The nanobody covered a patch on a winged helix-turn-helix transcriptional regulator from Campylobacterales, where a glutamate-rich stretch of helix and loop lay between the target's β-strands and its C-terminal tail. All structures and binding outcomes here were predicted by computation, and none came from an assay.

Target sequence: MEKLVQTAKILSDINRVKILGLMQREKELCVCEICDTLKLSQPLVSRHLKQMREADLVETSQSGKWVIYKLKPNNTIDCFLKELQKSIQELPQIISCQKI

Starting nanobody: EVQLVESGGGLVQAGESLRLSCAASGSDFSIGRWGWYRQPPGKQREGVAAIRFSGSAQYAESVKGRFAISKANAKNTVYLQMNSLRPEDTAVYYCKVEVGGKEYWGQGTQVTVSS

Computed backbone of the complex, before any changes:
Amino acid sequence: MEKLVQTAKILSDINRVKILGLMQREKELCVCEICDTLKLSQPLVSRHLKQMREADLVETSQSGKWVIYKLKPNNTIDCFLKELQKSIQELPQIISCQKI
Amino acid sequence: EVQLVESGGGLVQAGESLRLSCAASGSDFSIGRWGWYRQPPGKQREGVAAIRFSGSAQYAESVKGRFAISKANAKNTVYLQMNSLRPEDTAVYYCKVEVGGKEYWGQGTQVTVSS
């Protein structure tokens, strides 16, 4: 019951939902890409990502100096993600910070 | 064992086109970020093009409008269409895929553009 409430609270914030949508669409993102694409400050995005990681919604890996975020498999939010999928193309085009 | 194999290189005249392919084996890289890089004679390797899972592409300024990156996820393969080739495009072309914080490189294919 408490884990479900924690997840619902994470999903109740528009910026965290936008971050989930970007991760669903793009698969792997770094913090700067989220910041630049959503026009959000790095401290705010980092706090959102921390909350989402603690709720087992996202996971990280290291690529050189970059921390890469992606969705972690989570059955609790499957239906939510299916609904979110219908609108992910309304999110801004990604602004990549990693140079080619 | 993961392997990336480039193909489609060769000798062409300026103004002609080539299509490079890079096939990956040993794992499924469909969610990865794919890229093409090149090393001109006597110079450092430089980025040419990259494509994300979503299909969003980036290009070096020197190739914008002439080169197009694309991928076929079902074939675990990325392509580089190179149009309007110039002698300065002469290089060894390498593909790379990045996934889960790891990167994998191919061995390269030679592209030579004569005037």

Numbering runs sequentially along each chain, without an antibody scheme. In the starting model, binder R52 in CDR2 formed salt bridges with target E26 and E33, hydrogen-bonded to the target E28 backbone and rested against target I94. Binder F53 and I31 lay against target K27, while binder S54 met target R25 and E26. Binder Q58 reached the target's tail at Q98 and I100, and in CDR3 the backbone of G100 hydrogen-bonded to target E28.

## Mutant 1: R52H and V99W

With R52H and V99W, predicted affinity fell sharply from that of the starting design. No reliable pose emerged, so the new contacts were unknown. Histidine is shorter than arginine and mostly neutral, making it a doubtful partner for target E26 and E33, but the bulky tryptophan may also have contributed.

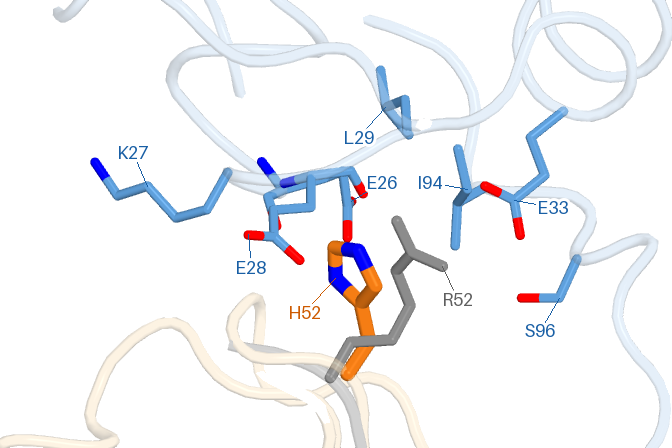
R52H is overlaid on the earlier pose, with the old side chain gray, the new one orange and target residues including E26, E28 and E33 blue. Throughout, dashed lines are the polar contacts of just the one model drawn; a bond that most other predictions lack is treated as absent in the text.

## Mutant 2: F53L

F53L alone was predicted to be severely damaging. Phenylalanine had leaned on target K27, and the leucine mutant could not be placed with confidence. A flat ring may have suited the lysine's hydrocarbon stem better than a branched side chain did.

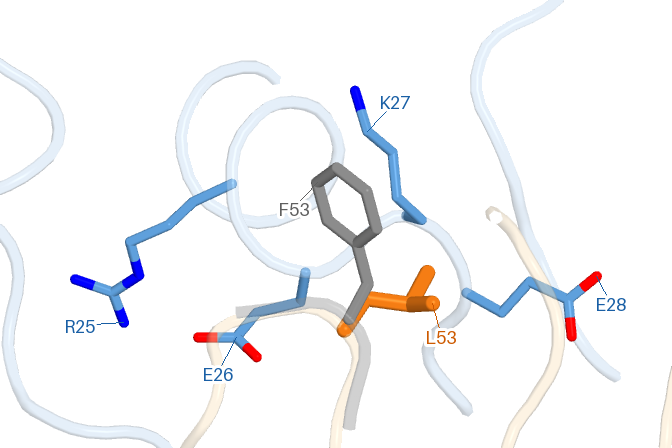
F53L is superimposed on the earlier pose beside target R25 through E28.

## Mutant 3: R52I and F53S

Combining R52I with F53S greatly reduced predicted binding. The pair removed both the charge facing the target's glutamates and the ring against target K27. Either loss could explain why no dependable pose was found.

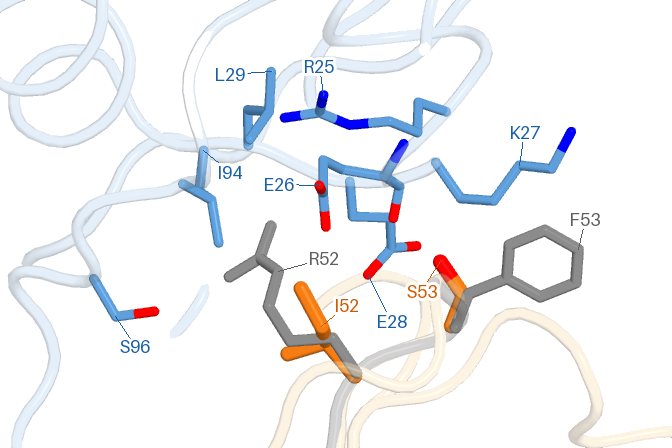
R52I and F53S are laid onto the earlier pose near target E26, K27 and I94.

## Mutant 4: R52G

Predicted binding was much weaker with R52G, and the pose was again uncertain. This substitution isolated position 52, suggesting that the arginine's salt bridges and hydrogen bond anchored CDR2. Glycine may also have loosened the loop.

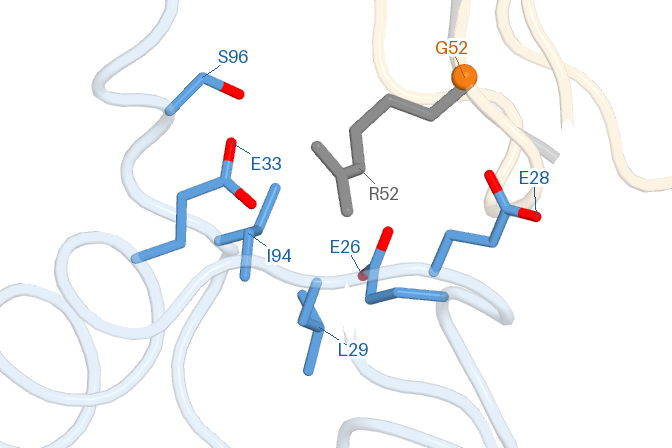
R52G is mapped onto the earlier pose among target E26, E28, E33 and I94.

## Mutant 5: R52H and G100R

The R52H and G100R mutant underperformed badly in silico and gave no trustworthy pose. An arginine in CDR3, at a position that had bonded to target E28, apparently could not make up for the one removed from CDR2. Its own effect remained unresolved.

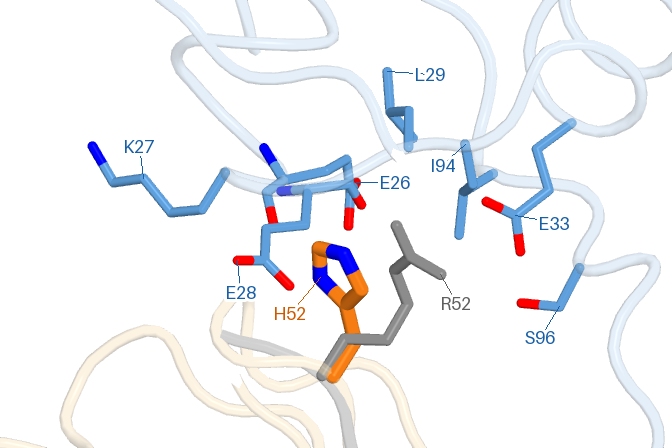
R52H is shown on the earlier pose with target E26, E28 and E33.

## Mutant 6: V99Q

V99Q improved predicted binding and replaced the starting design as the current lead. Valine and glutamine both only grazed target E28, so the contacts did not explain the gain.

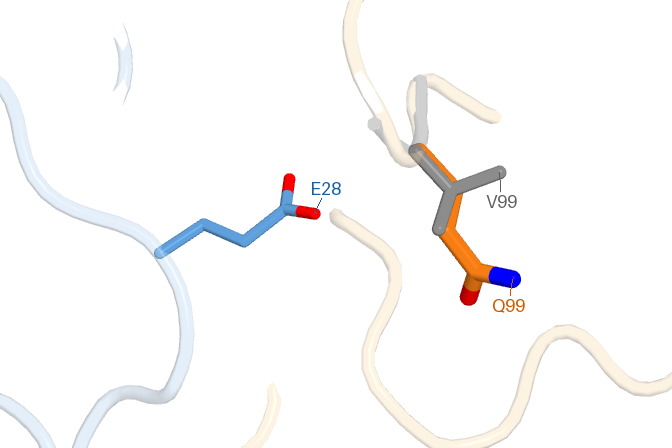
V99Q appears beside target E28.

## Mutant 7: Y59K and G100F

Predicted affinity rose sharply with Y59K and G100F, and both were carried forward. Binder F100 kept the backbone hydrogen bond to target E28 and added one to target S61. It also settled against the target's strands at E59, T60, S61, I68, Y69 and K70, although binder I31 lost its contact with target K27.

Binder position 59 hardly reached target I100 before or after. The ring, covering surface that glycine could not, was therefore the likelier source of the gain, though this pair alone could not establish that.

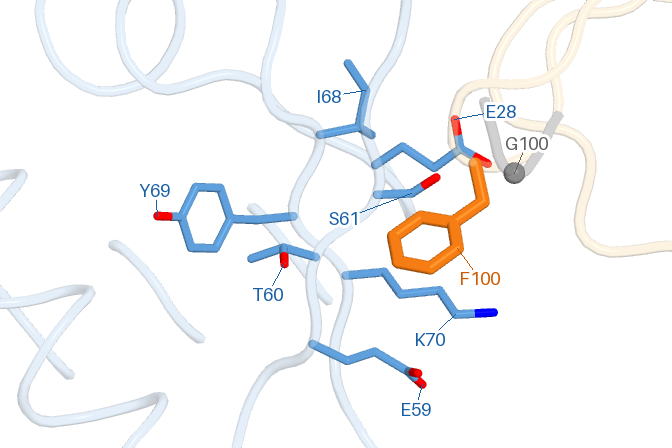
G100F is shown with target E28, E59 through S61, and I68 through K70.

## Mutant 8: F53N and E98Q

Adding F53N and E98Q made predicted binding far weaker. Binder N53 stayed against target K27 and hydrogen-bonded to the target R25 backbone. The new glutamine bonded to target Q98, whereas the glutamate had only brushed target E28, and binder Y37 gained contact with target I100. These added contacts did not account for the loss.

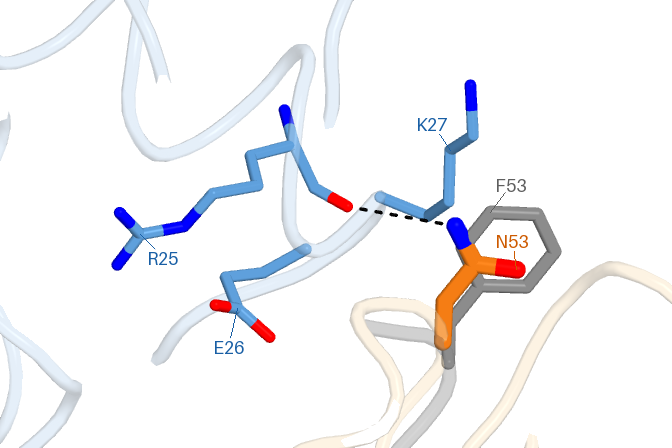
F53N appears alongside target R25, E26 and K27.

## Mutant 9: F53N and Q99S

F53N paired with Q99S outperformed the current lead in silico and took its place. Binder N53 again bonded to the target R25 backbone, which a phenyl ring cannot do, and lay against target E26 and K27. Binder S54 gained a backbone hydrogen bond to target E26, while binder R52 exchanged its salt bridge to that glutamate for packing. Binder S99 remained at the fringe of target E28.

Since mutants 8 and 9 shared F53N, their difference suggested that E98Q was harmful, Q99S was helpful, or both.

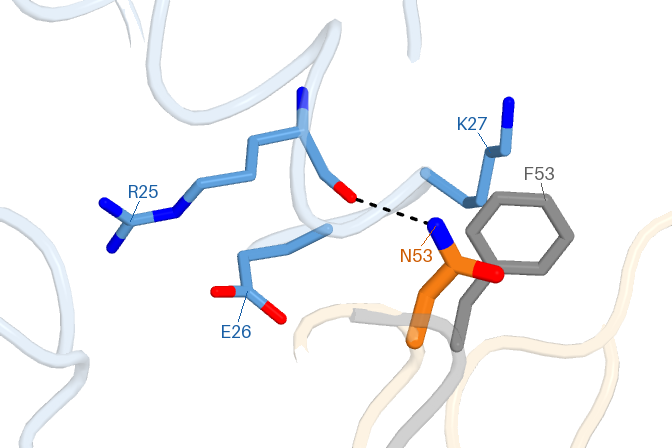
F53N is drawn with target R25 through K27.

## Mutant 10: F100W and G101L

Together, F100W and G101L were predicted to be highly damaging. Tryptophan covered the same strand residues as phenylalanine but lost the backbone bond to target S61. Leucine pressed against target S61, Q62, S63 and I68, which glycine had only skimmed. In CDR2, R52 gained a bond to target S96, but contacts with target E26 thinned. The extra bulk may have shifted the binder.

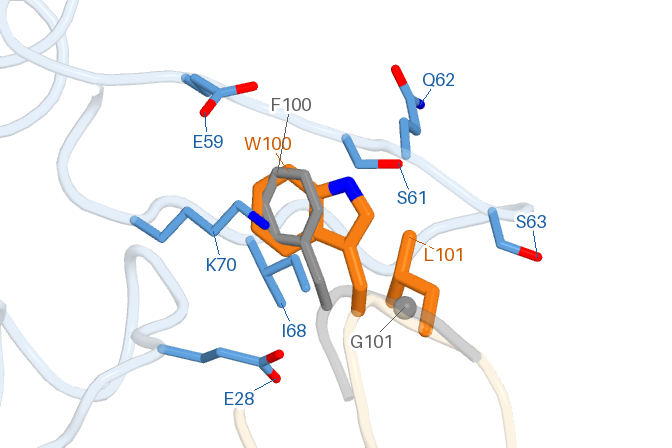
F100W and G101L are shown near target E28, S61, Q62, S63 and I68.

## Mutant 11: N53Y and E98W

Predicted affinity fell with N53Y and E98W. Tyrosine retained contact with target K27 but gave up the bond to target R25, and tryptophan remained peripheral. Binder R52 recovered its salt bridge to target E26, yet binder S54 and Q58 each lost a hydrogen bond. Those losses plausibly outweighed the recovered bridge.

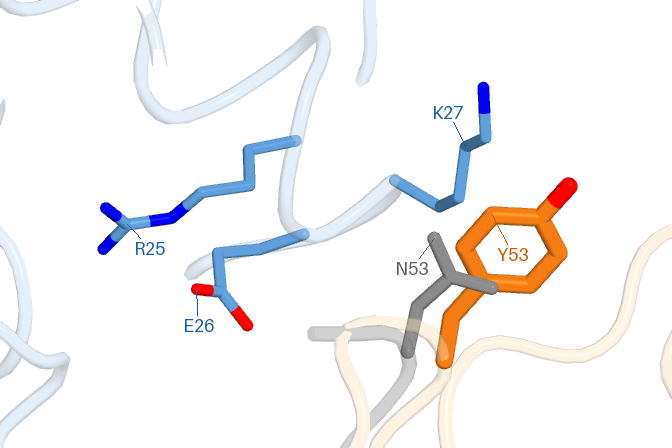
N53Y appears next to target R25, E26 and K27.

## Mutant 12: G32H and R52Y

G32H with R52Y strongly reduced predicted binding. Where glycine had made little contact, histidine met target E28 and L29 and bonded to target E33. Tyrosine hydrogen-bonded to target E33 and S96, but the arginine's salt bridge and its bond to the target E28 backbone were gone, and binder N53 shifted its contacts to target E26. Neutral hydrogen bonds seemed a poor replacement for the charge, although neither substitution was tested alone.

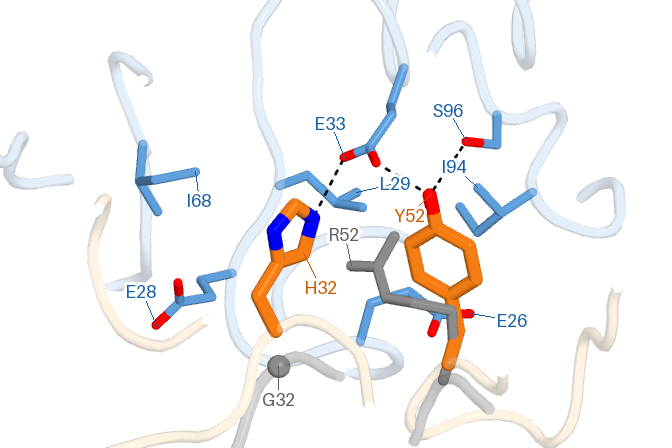
R52Y and G32H are drawn among target E28, L29, E33, I94 and S96.

## Mutant 13: R52E and S56Q

The mutant carrying R52E and S56Q underperformed heavily in silico, with no credible pose. Glutamate at position 52 would probably be repelled by target E26 and E33. Binder S56 had hydrogen-bonded to target Q93, and the effect of replacing it could not be separated out.

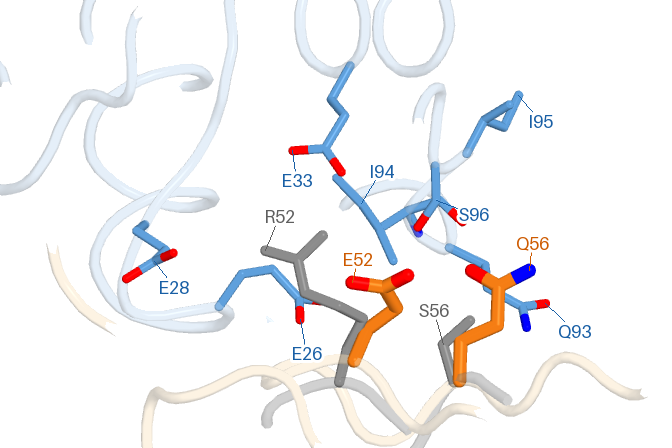
R52E and S56Q are overlaid on the earlier pose near target E26, E33 and Q93.

## Mutant 14: F100G

The reversion F100G made predicted affinity fall steeply. Glycine kept both backbone hydrogen bonds, to target E28 and S61, but lost all of the phenylalanine's packing against the strands. Because binder K59 was still present, this supported the ring as the main contributor in mutant 7.

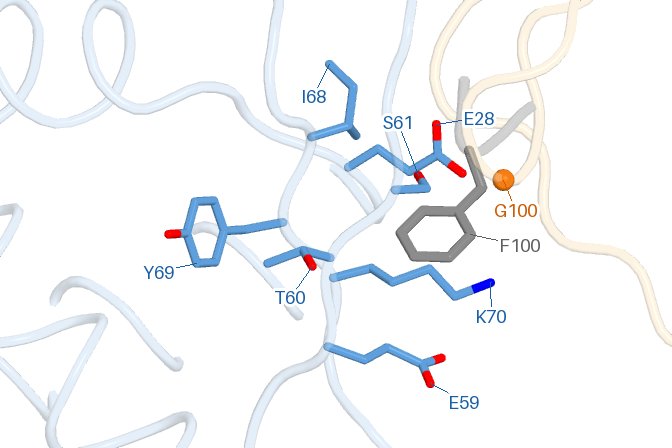
F100G is shown against target E28, S61, I68, Y69 and K70.

## Mutant 15: N53L and E98W

Predicted binding was far weaker after N53L and E98W, and no pose could be trusted. A leucine side chain cannot supply asparagine's hydrogen bond to the target R25 backbone. The result echoed the leucine in mutant 2, though tryptophan may have shared the blame.

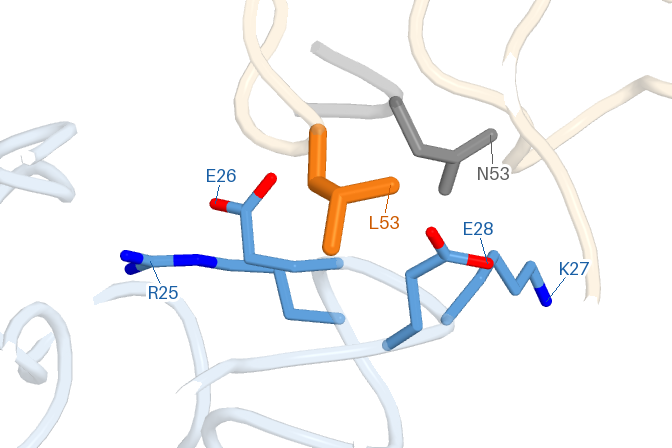
N53L is placed on the earlier pose beside target R25 through E28.

## Mutant 16: A50I and S56H

A50I plus S56H was predicted to be very damaging. Isoleucine made fuller contact with target I100 than alanine had, while histidine kept the bond to target Q93 and nestled against Q93 and I94. Elsewhere, binder R52 regained its salt bridge to target E26, but binder S54 lost its backbone bond to that residue and binder R33 lost its bond to the target Q98 backbone. Larger side chains along the tail may have disturbed the neighbouring fit.

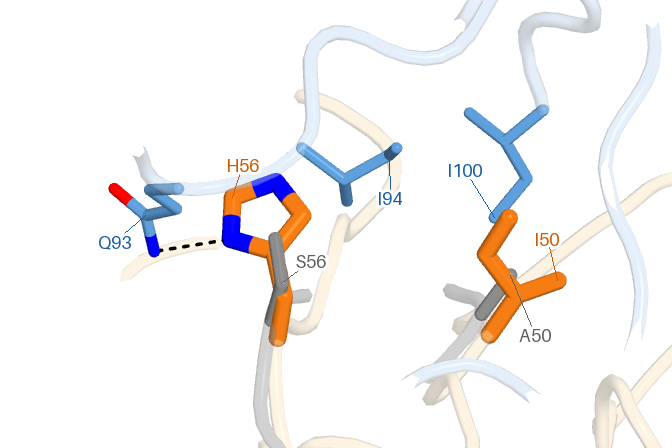
S56H and A50I appear with target Q93, I94 and I100.

## Mutant 17: S54Y

S54Y reduced predicted binding. Serine had hydrogen-bonded to target E26 through both backbone and side chain, whereas tyrosine only lay against target R25, E26 and Q89. Binder N53 traded its contacts with target R25 and K27 for bonds to E26, and binder R52 came away from target I94. The small hydroxyl side chain apparently fitted this turn better.

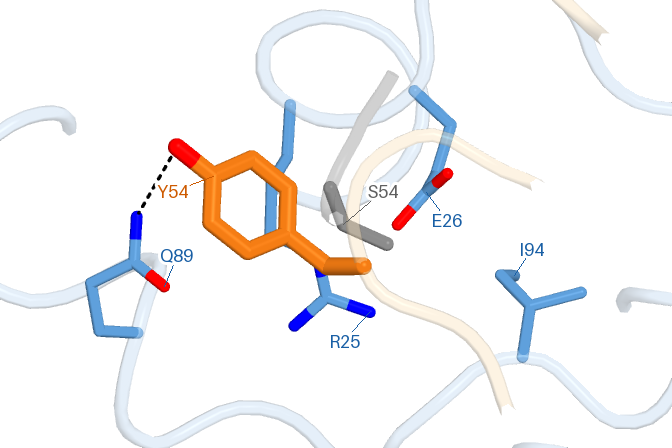
S54Y is drawn with target R25, E26, Q89 and I94.

## The final design and what the target favored

Mutant 9 was the best design overall, with much stronger predicted binding than the start and a confidently modelled interface. It carried F53N, Y59K, V99S (by way of V99Q) and G100F.

Final sequence: EVQLVESGGGLVQAGESLRLSCAASGSDFSIGRWGWYRQPPGKQREGVAAIRNSGSAQKAESVKGRFAISKANAKNTVYLQMNSLRPEDTAVYYCKVESFGKEYWGQGTQVTVSS

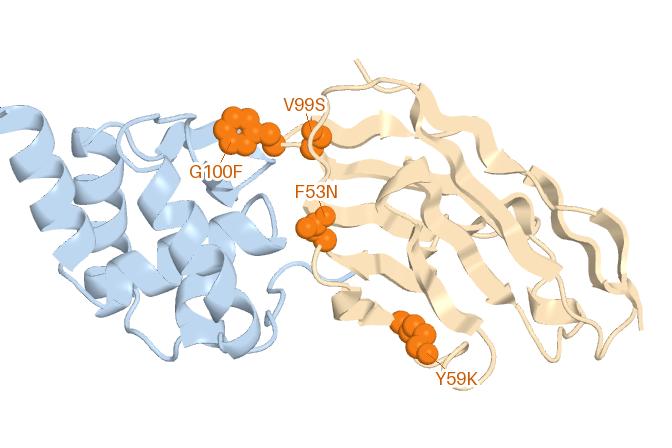
The whole final complex is shown with the target pale blue, the binder pale orange and the side chains that differ from the start as orange spheres.

The predictions favored two anchors on the binder: an arginine at 52 facing the acidic patch around target E33, and a phenylalanine at 100 lying across the target's strands. Around these, the best model used small polar residues, N53 and S54, to hydrogen-bond with target R25 and E26, while binder R33, S56 and Q58 held the tail. Polar residues did well at binder position 99 for reasons the contacts left open, and K59 had no demonstrated benefit of its own.

The predictions argued against replacing either anchor, or placing leucine at 53 or tyrosine at 54. Changing binder E98 or enlarging binder positions 50, 56 and 101 also looked unfavorable, though that evidence came only from paired substitutions. Added contact often accompanied weaker predicted binding when existing hydrogen bonds were lost, so the models favored covering new surface while keeping those bonds intact.